# Design review: a minibinder against a DinB-like protein

The target is a DinB-like domain-containing protein from Chloroflexota.

Target sequence: MNTFLQQHGEVYHETQVMREQLMDILSDSDLAFTPGGSNPTLGEICKEMGEVEYAYIGSLKLLKMDWSYRNPEAGLAGSVAQLKAWYSKLDEQLKVTMEGLTDEDLTKMIDRGWSLPVATQLHIYREALLIYAGKIAVYVKTMGKTMPPQMQSWIG

Starting binder sequence: SEGRYYAYLYSINQFYKSGLLSEEHYEKLKKLLEKFRENPTPENVKEFESAFQKALKYDHKQKQKKKAQ

Backbone model:
């Protein structure tokens, strides 16, 4: 187990749990919700979250950030079942990738237009999950749904 | 460039706190980072990033030598 997982693995997992719990309370019709204005639908946010995770996983393997990936699966942003299945694959891929990193790998630089070490990239992805949780909390409250437990505890 | 400065600072602080960056290298990198903050040229960015990569690689090798002893 590398030093990152030894020091941060628990909080990393607890951050990931928020999305799992969110998917457990949503219906497909909820994914069409938007608070209006220029805000995307909840389903569009959920699709983006998976595409962001995919990009981060690739960056850990290739040491370069590539934002071009878009999931072509039809109906994905409108289906809780499809999102959950996709997230399960992504989370397993991320887990395997993170577990395969050596302490030497944590010091390697990732090119994201400017460069940061792999360990720092992992921290930044967790921060991205927290940012998404903050955005989604507004949607959940506006829809009048009960906040998922981890989101309630950490985001409110 | 302020966002880059804080991301770099966050990164070196985390490696130092984790014991993966020596105090000597941490202090040197902080000085280079202030030079970048004061004058954010491509050259100063490259100087910082190069020094950072070299420091991490060197300190990792020193830690491995101590484990082998």
């Amino acid at each position: 187990m590398n030093t990152f997982l030894q020091q941060h693995g628990e909080v990393y997992h607890e951050t990931q749990v928020m999305r799992e719990q969110l998917m457990d309370i949503l219906s497909d019709s909820d994914l069409a919700f938007t608070p209006g204005g220029s805000n995307p639908t909840l389903g569009e946010i959920c699709k983006e979250m998976g595409e962001v995770e995919y990009a981060y996983i690739g960056s850990l393997k290739l040491l370069k950030m590539d934002w071009s990936y878009r999931n072509p699966e039809a109906g994905l942003a409108g289906s809780v079942a499809q999102l959950k299945a996709w997230y399960s694959k992504l989370d397993e891929q991320l887990k395997v990738t993170m577990e395969g990193l050596t302490d030497e790998d944590l010091t390697k630089m990732i090119d994201r237009g400017w460069s940061l070490p792999v360990a720092t990239q992992l921290h930044i992805y967790r921060e991205a999950l927290l940012i998404y949780a903050g955005k989604i909390a507004v949607y959940v409250k506006t829809m009048g749904k009960t906040m998922p437990p981890q989101m309630q505890s950490w985001i409110g | 460039s302020e966002g880059r400065y804080y991301a770099y600072l966050y990164s070196i602080n985390q490696f130092y706190k984790s014991g993966l960056l020596s105090e000597e290298h941490y202090e040197k990198l902080k000085k280079l980072l202030e030079k970048f903050r004061e004058n954010p040229t491509p050259e100063n960015v490259k100087e910082f990033e190069s020094a950072f990569q070299k420091a991490l690689k060197y300190d990792h090798k020193q830690k491995q030598k101590k484990k082998a002893q």

All structures and binding outcomes here are computed, not measured.

## Step 1: Binder positions 8, 10 and 15

This variant carries tyrosine 8 to alanine, tyrosine 10 to arginine and phenylalanine 15 to alanine, and its predicted binding is far weaker than that of the starting design, which remains the baseline. Three rings leave the binder's first helix: Tyr8 lies against target Trp114 and Leu116, Tyr10 against target His123, and Phe15 against target Thr107, Pro117 and Ala119. No reliable complex emerges without them, probably because so much packing surface is lost.

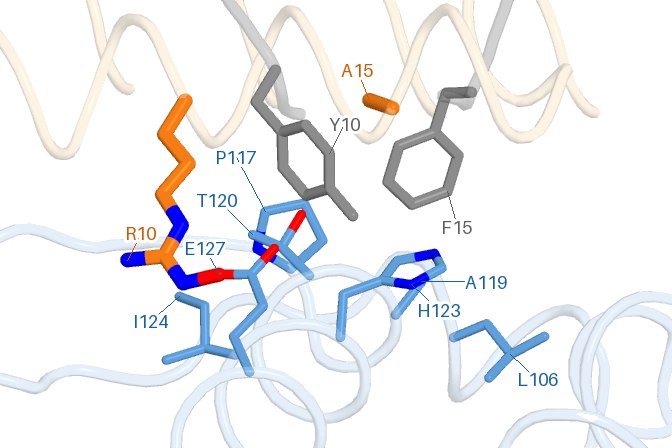
Tyrosine 10 to arginine and phenylalanine 15 to alanine near target Pro117, Ala119 and His123, with old side chains gray, new ones orange and target residues blue. Throughout, dashed lines are the polar contacts of just the one model drawn; a bond that most other predictions lack is treated as absent in the text.

## Step 2: Binder positions 4, 20 and 56

Combining arginine 4 to valine, leucine 20 to isoleucine and leucine 56 to valine is predicted to be very unfavorable for binding. In the baseline, which stands, Arg4 rests on target Trp114, loop residue Leu20 grazes target Thr3, and third-helix Leu56 meets target Thr107 and Pro117. The shorter valines may not reach their partners, but the variant's placement is too uncertain to tell.

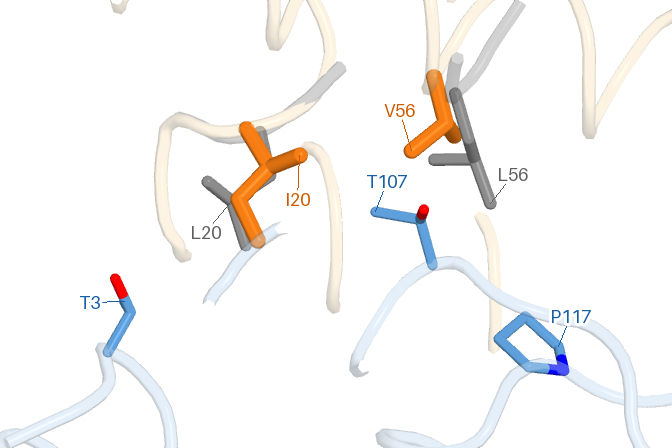
Leucine 56 to valine and leucine 20 to isoleucine, with target Thr3, Thr107 and Pro117.

## Step 3: Binder positions 4, 7 and 14

Versus the baseline, the variant with arginine 4 to glutamine, alanine 7 to leucine and glutamine 14 to threonine is predicted to be the stronger binder. Gln4 and Leu7 both stay on target Trp114, and Leu7 also reaches target Ile124, plausibly filling hydrophobic space that alanine leaves open. Binder Thr14 has no stable partner, while Tyr10 gains a hydrogen bond to target Glu127. All three mutations carry forward, with their separate contributions unresolved.

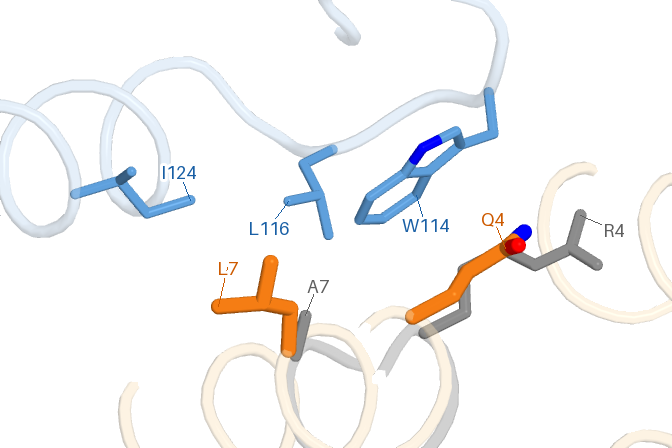
Alanine 7 to leucine and arginine 4 to glutamine, with target Trp114, Leu116 and Ile124.

## Step 4: Binder positions 7, 11 and 49

Leucine 7 to alanine, serine 11 to alanine and glutamate 49 to arginine against this target: strongly unfavorable, as modelled. The mutations remove the side chains that reach target Ile124 and hydrogen-bond to target Thr120 and the backbone of target Ser115, respectively. Those losses together may explain why no dependable binding mode appears. The baseline holds.

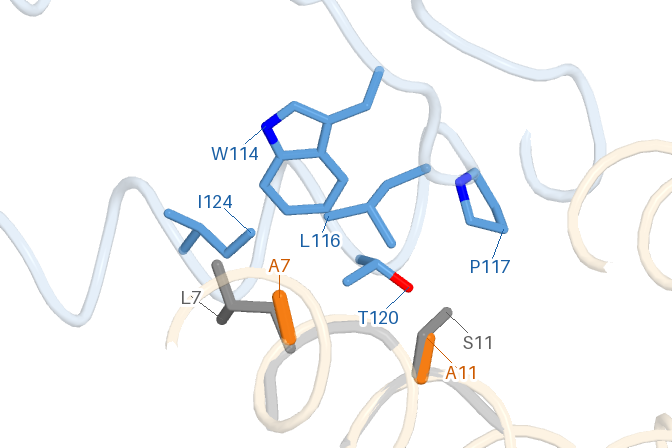
Leucine 7 to alanine and serine 11 to alanine, laid onto the earlier pose, with target Trp114, Thr120 and Ile124.

## Step 5: Binder position 18

With serine 18 to aspartate, the predicted interaction is reinforced. On the first helix, Ser18 hydrogen-bonds to target Gln7, whereas Asp18 sits against target Gln7 and His8 and hydrogen-bonds to the histidine. A carboxylate is a good acceptor for an imidazole NH, which likely explains the gain. Asp18 joins the baseline.

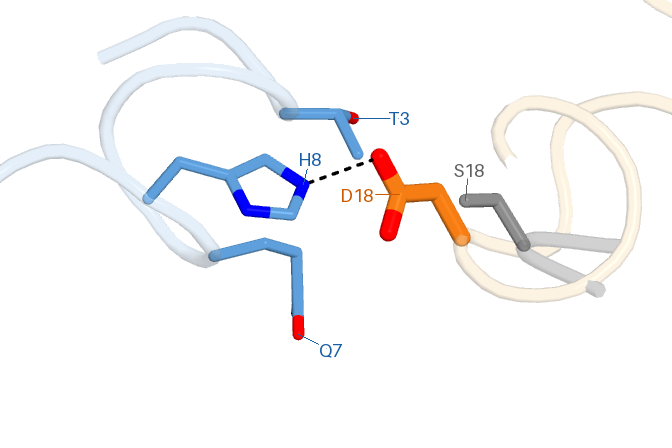
Serine 18 to aspartate, with target Gln7 and His8.

## Step 6: Binder positions 15 and 49

Flagging phenylalanine 15 to tyrosine with glutamate 49 to alanine: predicted to be far looser than the baseline, which stays. Phe15 nestles among target Leu106, Thr107, Pro117 and Ala119, where an added hydroxyl may be hard to bury. Binder Ala49 cannot supply the side-chain hydrogen bond to target Ser115. The variant cannot be placed reliably, and either mutation could be responsible.

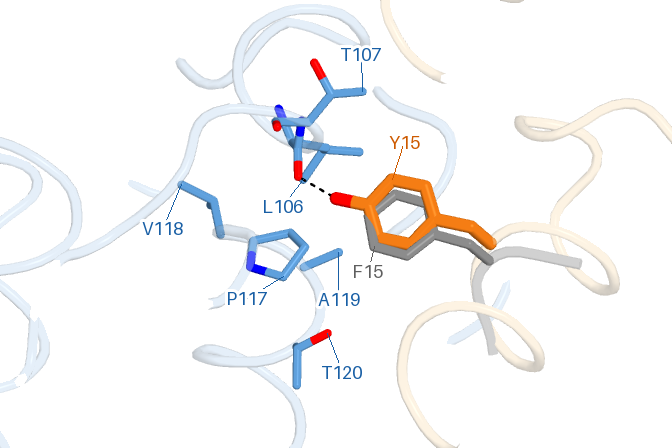
Phenylalanine 15 to tyrosine, with target Leu106, Thr107, Pro117 and Ala119.

## Step 7: Binder position 10

The variant assessed here is tyrosine 10 to arginine, and its computed binding is weaker than the baseline's. Tyr10 lies against target His123 and Glu127 and hydrogen-bonds to the latter. Arginine forms a salt bridge with that glutamate but leaves the histidine. Ring packing seems worth more than the charge pair, even though Leu7 gains contact with target Leu116 and Tyr8 bonds to the backbone of target Ser115. The binder keeps Tyr10.

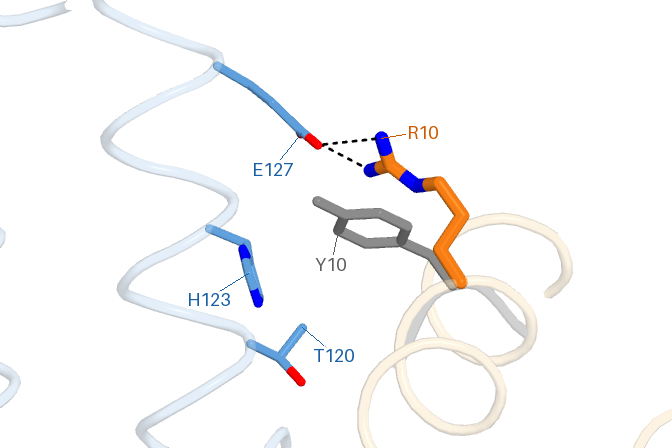
Tyrosine 10 to arginine, with target His123 and Glu127.

## Step 8: Binder positions 7, 20 and 56

Together, leucine 7 to phenylalanine, leucine 20 to alanine and leucine 56 to alanine are highly unfavorable for predicted binding. The new ring may crowd target Trp114 and Ile124, while the alanines probably give up packing against target Thr3, Thr107 and Pro117. There is no trustworthy complex to check this against, and none of the mutations is kept.

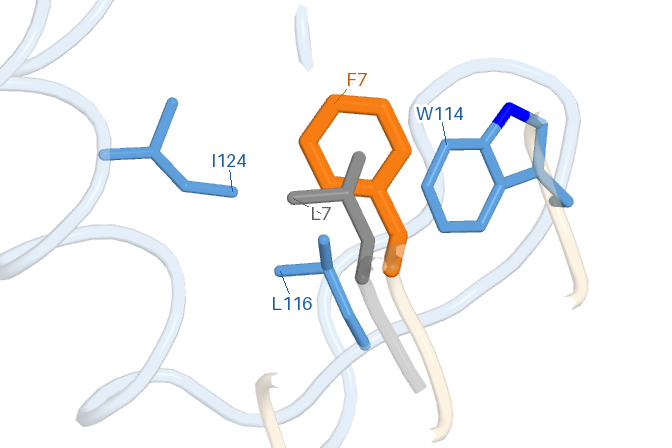
Leucine 7 to phenylalanine, with target Trp114, Leu116 and Ile124.

## Step 9: Binder positions 11, 15 and 18

Versus the baseline, the variant with serine 11 to alanine, phenylalanine 15 to alanine and aspartate 18 to glutamate is expected to be the weaker binder. Ala11 touches target Thr120 without the hydrogen bond, and Ala15 loses the patch around target Pro117. The longer Glu18 hydrogen-bonds to target His8 and His123, apparently without making up for those losses. The baseline is unchanged.

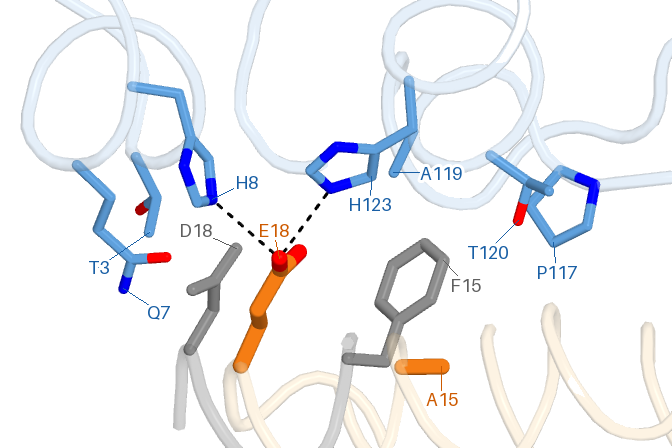
Aspartate 18 to glutamate and phenylalanine 15 to alanine, with target His8, Pro117, Ala119 and His123.

## Step 10: Binder positions 4, 18 and 49

Glutamine 4 to arginine, aspartate 18 to serine and glutamate 49 to isoleucine against this target: very unfavorable in the prediction. Arg4 still meets target Trp114, but Ser18 bonds to target Gln7 and abandons His8, undoing step 5. Ile49 touches target Ser115 without bonding to its backbone. The lost polar contacts are plausible causes, and the baseline stands.

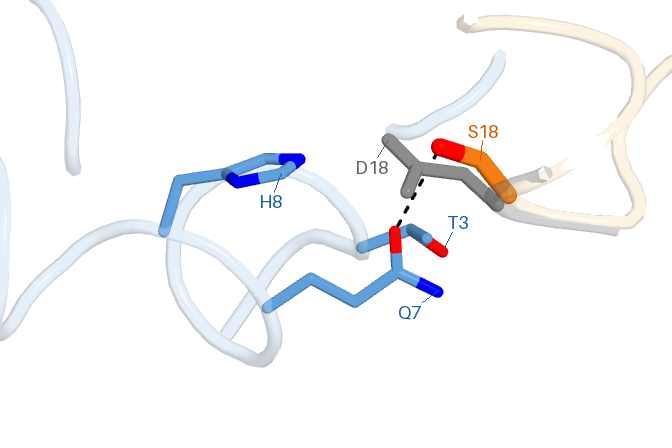
Aspartate 18 to serine, with target Gln7 and His8.

## Step 11: Binder positions 20, 52 and 53

With leucine 20 to methionine, phenylalanine 52 to leucine and glutamine 53 to glutamate, the modelled interaction is strengthened. The flexible Met20 keeps target Thr3 and extends to target Asp103 and Leu106. On the third helix, Leu52 retains target Pro117 but releases target Met109, which binder Glu53 still touches. Leu7 also picks up target Leu116. The loop's wider reach may help, though no mutation is isolated, and all three enter the baseline.

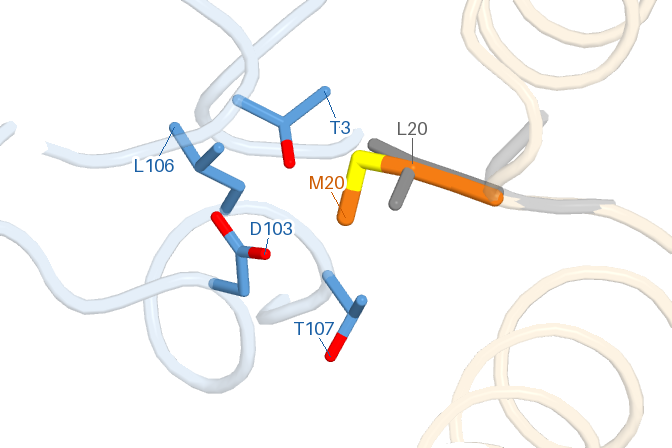
Leucine 20 to methionine, with target Thr3, Asp103 and Leu106.

## Step 12: Binder positions 7, 49 and 56

Flagging leucine 7 to valine, glutamate 49 to tryptophan and leucine 56 to serine: computed to be much looser than the baseline. Val7 loses target Leu116 and Ile124, and Ser56 only brushes target Thr107. Trp49 spreads over target Met109, Leu116 and Pro117 but forfeits the bond to target Ser115. Its bulk seems unable to offset these losses, and the variant is dropped.

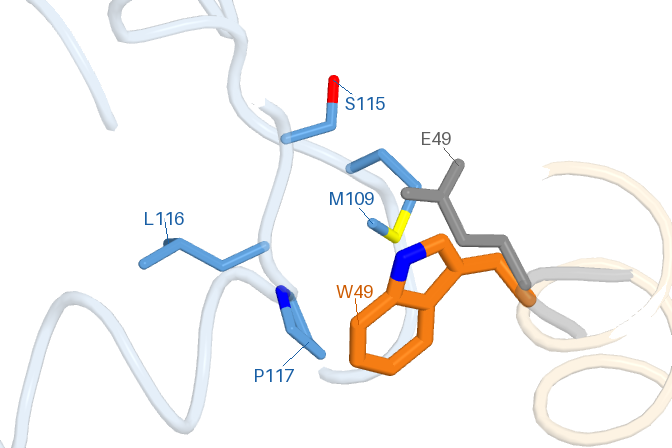
Glutamate 49 to tryptophan, with the old binder laid onto the new pose, near target Met109, Ser115 and Pro117.

## Step 13: Binder positions 15, 20 and 53

This variant carries phenylalanine 15 to leucine, methionine 20 to asparagine and glutamate 53 to arginine, and its predicted binding is weaker than the baseline's. Leu15 merely skims the patch around target Pro117, Asn20 loses target Thr3, Asp103 and Leu106, and Arg53 stays on target Met109. Reduced packing probably outweighs the new hydrogen bonds from Asp18 to target Gln7 and His123. Nothing carries forward.

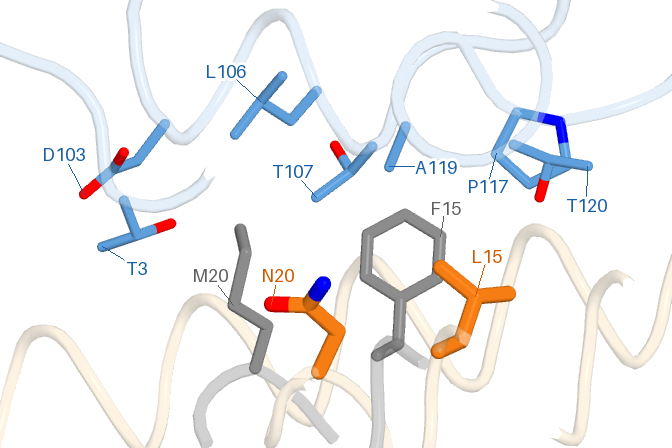
Phenylalanine 15 to leucine and methionine 20 to asparagine, with target Thr3, Leu106, Pro117 and Ala119.

## Step 14: Binder positions 6 and 45

Tyrosine 6 to asparagine with valine 45 to alanine is predicted to be favorable for binding. Neither position, on the first and third helices respectively, touches the target consistently before or after, and Phe15 even loses contact with target Leu106. The contacts do not explain the gain. Both mutations join the baseline.

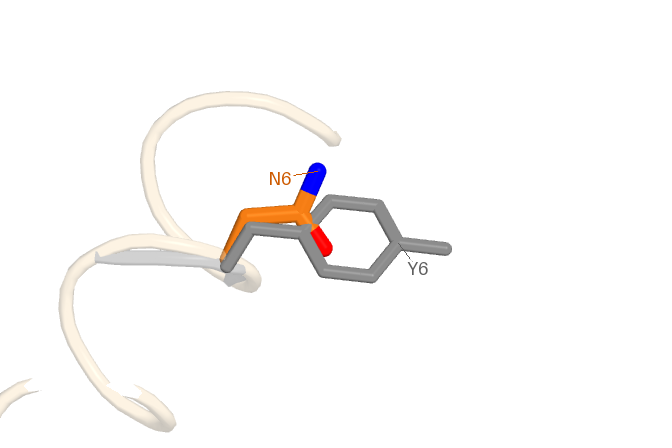
Tyrosine 6 to asparagine, with no target residue near enough to draw.

## Step 15: Binder position 7

Versus the baseline, the leucine 7 to isoleucine variant is predicted to bind about equally well. Ile7 keeps target Trp114 and Leu116 but misses Ile124, suggesting that this last contact is dispensable when an aliphatic side chain of the same size covers the others. Leu7 stays in the baseline.

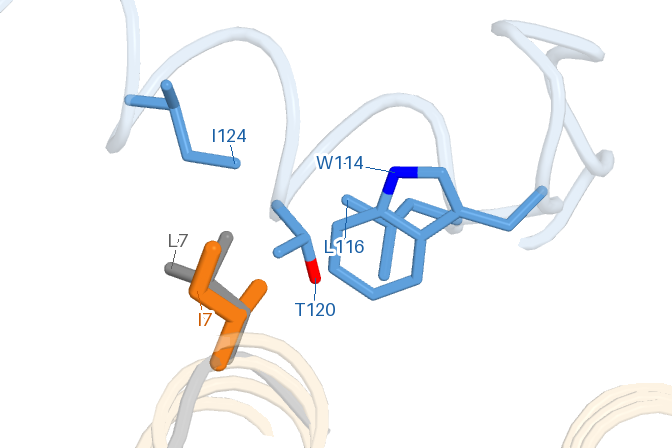
Leucine 7 to isoleucine, with target Trp114, Leu116 and Ile124.

## Step 16: Binder positions 10, 20 and 53

Tyrosine 10 to phenylalanine, methionine 20 to tryptophan and glutamate 53 to leucine against this target: strongly unfavorable, as computed. Lacking the hydroxyl, Phe10 keeps target His123 but loses Glu127. Trp20 trades target Asp103 for Ala119 and a hydrogen bond to target Gln7, while Asp18 stops packing against target His8. Leu53 remains on target Met109. The missing hydroxyl and bulkier loop may both contribute, and the baseline holds.

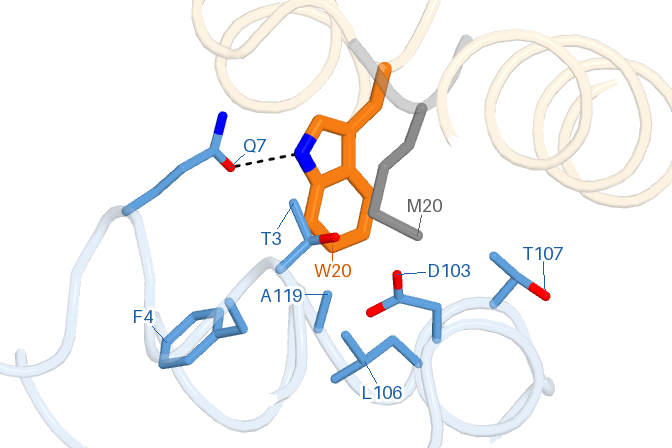
Methionine 20 to tryptophan, with target Thr3, Gln7, Leu106 and Ala119.

## Step 17: Binder position 8

With tyrosine 8 to isoleucine, the predicted interaction is severely undermined. Ile8 still touches target Trp114 and Leu116, but binder Leu7 loses both, and Tyr10 loses its hydrogen bond to target Glu127. Binder Phe36 now meets target Trp114. The tyrosine ring may therefore seat the first helix so that its neighbors can engage, and the binder keeps Tyr8.

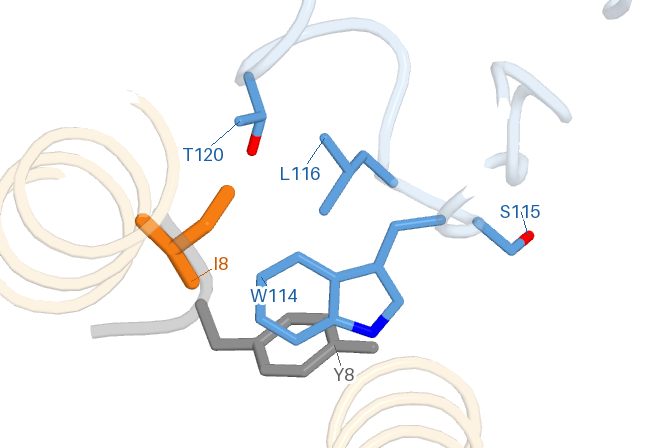
Tyrosine 8 to isoleucine, with target Trp114 and Leu116.

## The resulting design

The best design combines the mutations of steps 3, 5, 11 and 14. It is predicted to bind far better than the starting design, with a confidently modelled interface.

Final binder sequence: SEGQYNLYLYSINTFYKDGMLSEEHYEKLKKLLEKFRENPTPENAKEFESALEKALKYDHKQKQKKKAQ

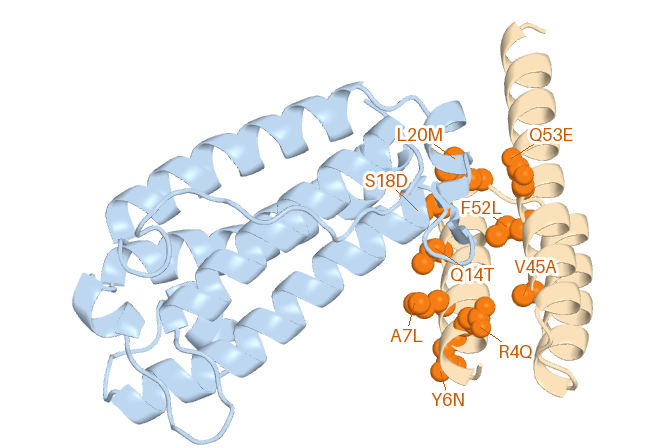
The whole final complex, with the target pale blue, the binder pale orange and side chains that differ from the start as orange spheres.

## What this target wants

The clearest preferences come from single mutations on the binder's first helix. The predictions favor leucine or isoleucine at position 7 and tyrosine at 8 against target Trp114 and Leu116, tyrosine at 10 against target His123 and Glu127, and aspartate at 18 beside target His8. They disfavor isoleucine at 8 and arginine at 10, despite the latter's salt bridge.

Less certainly, because these positions change only in combination, the predictions favor hydrogen bonds from binder Ser11 to target Thr120 and from binder Glu49 to the backbone of target Ser115. They also favor substantial hydrophobic side chains, namely binder Phe15, Met20 and Leu56, over the surface around target Leu106, Thr107 and Pro117. Every variant that replaces binder Ser11, Phe15, Glu49 or Leu56 is predicted to bind worse, so the modelled results argue against removing those hydrogen bonds or thinning that packing.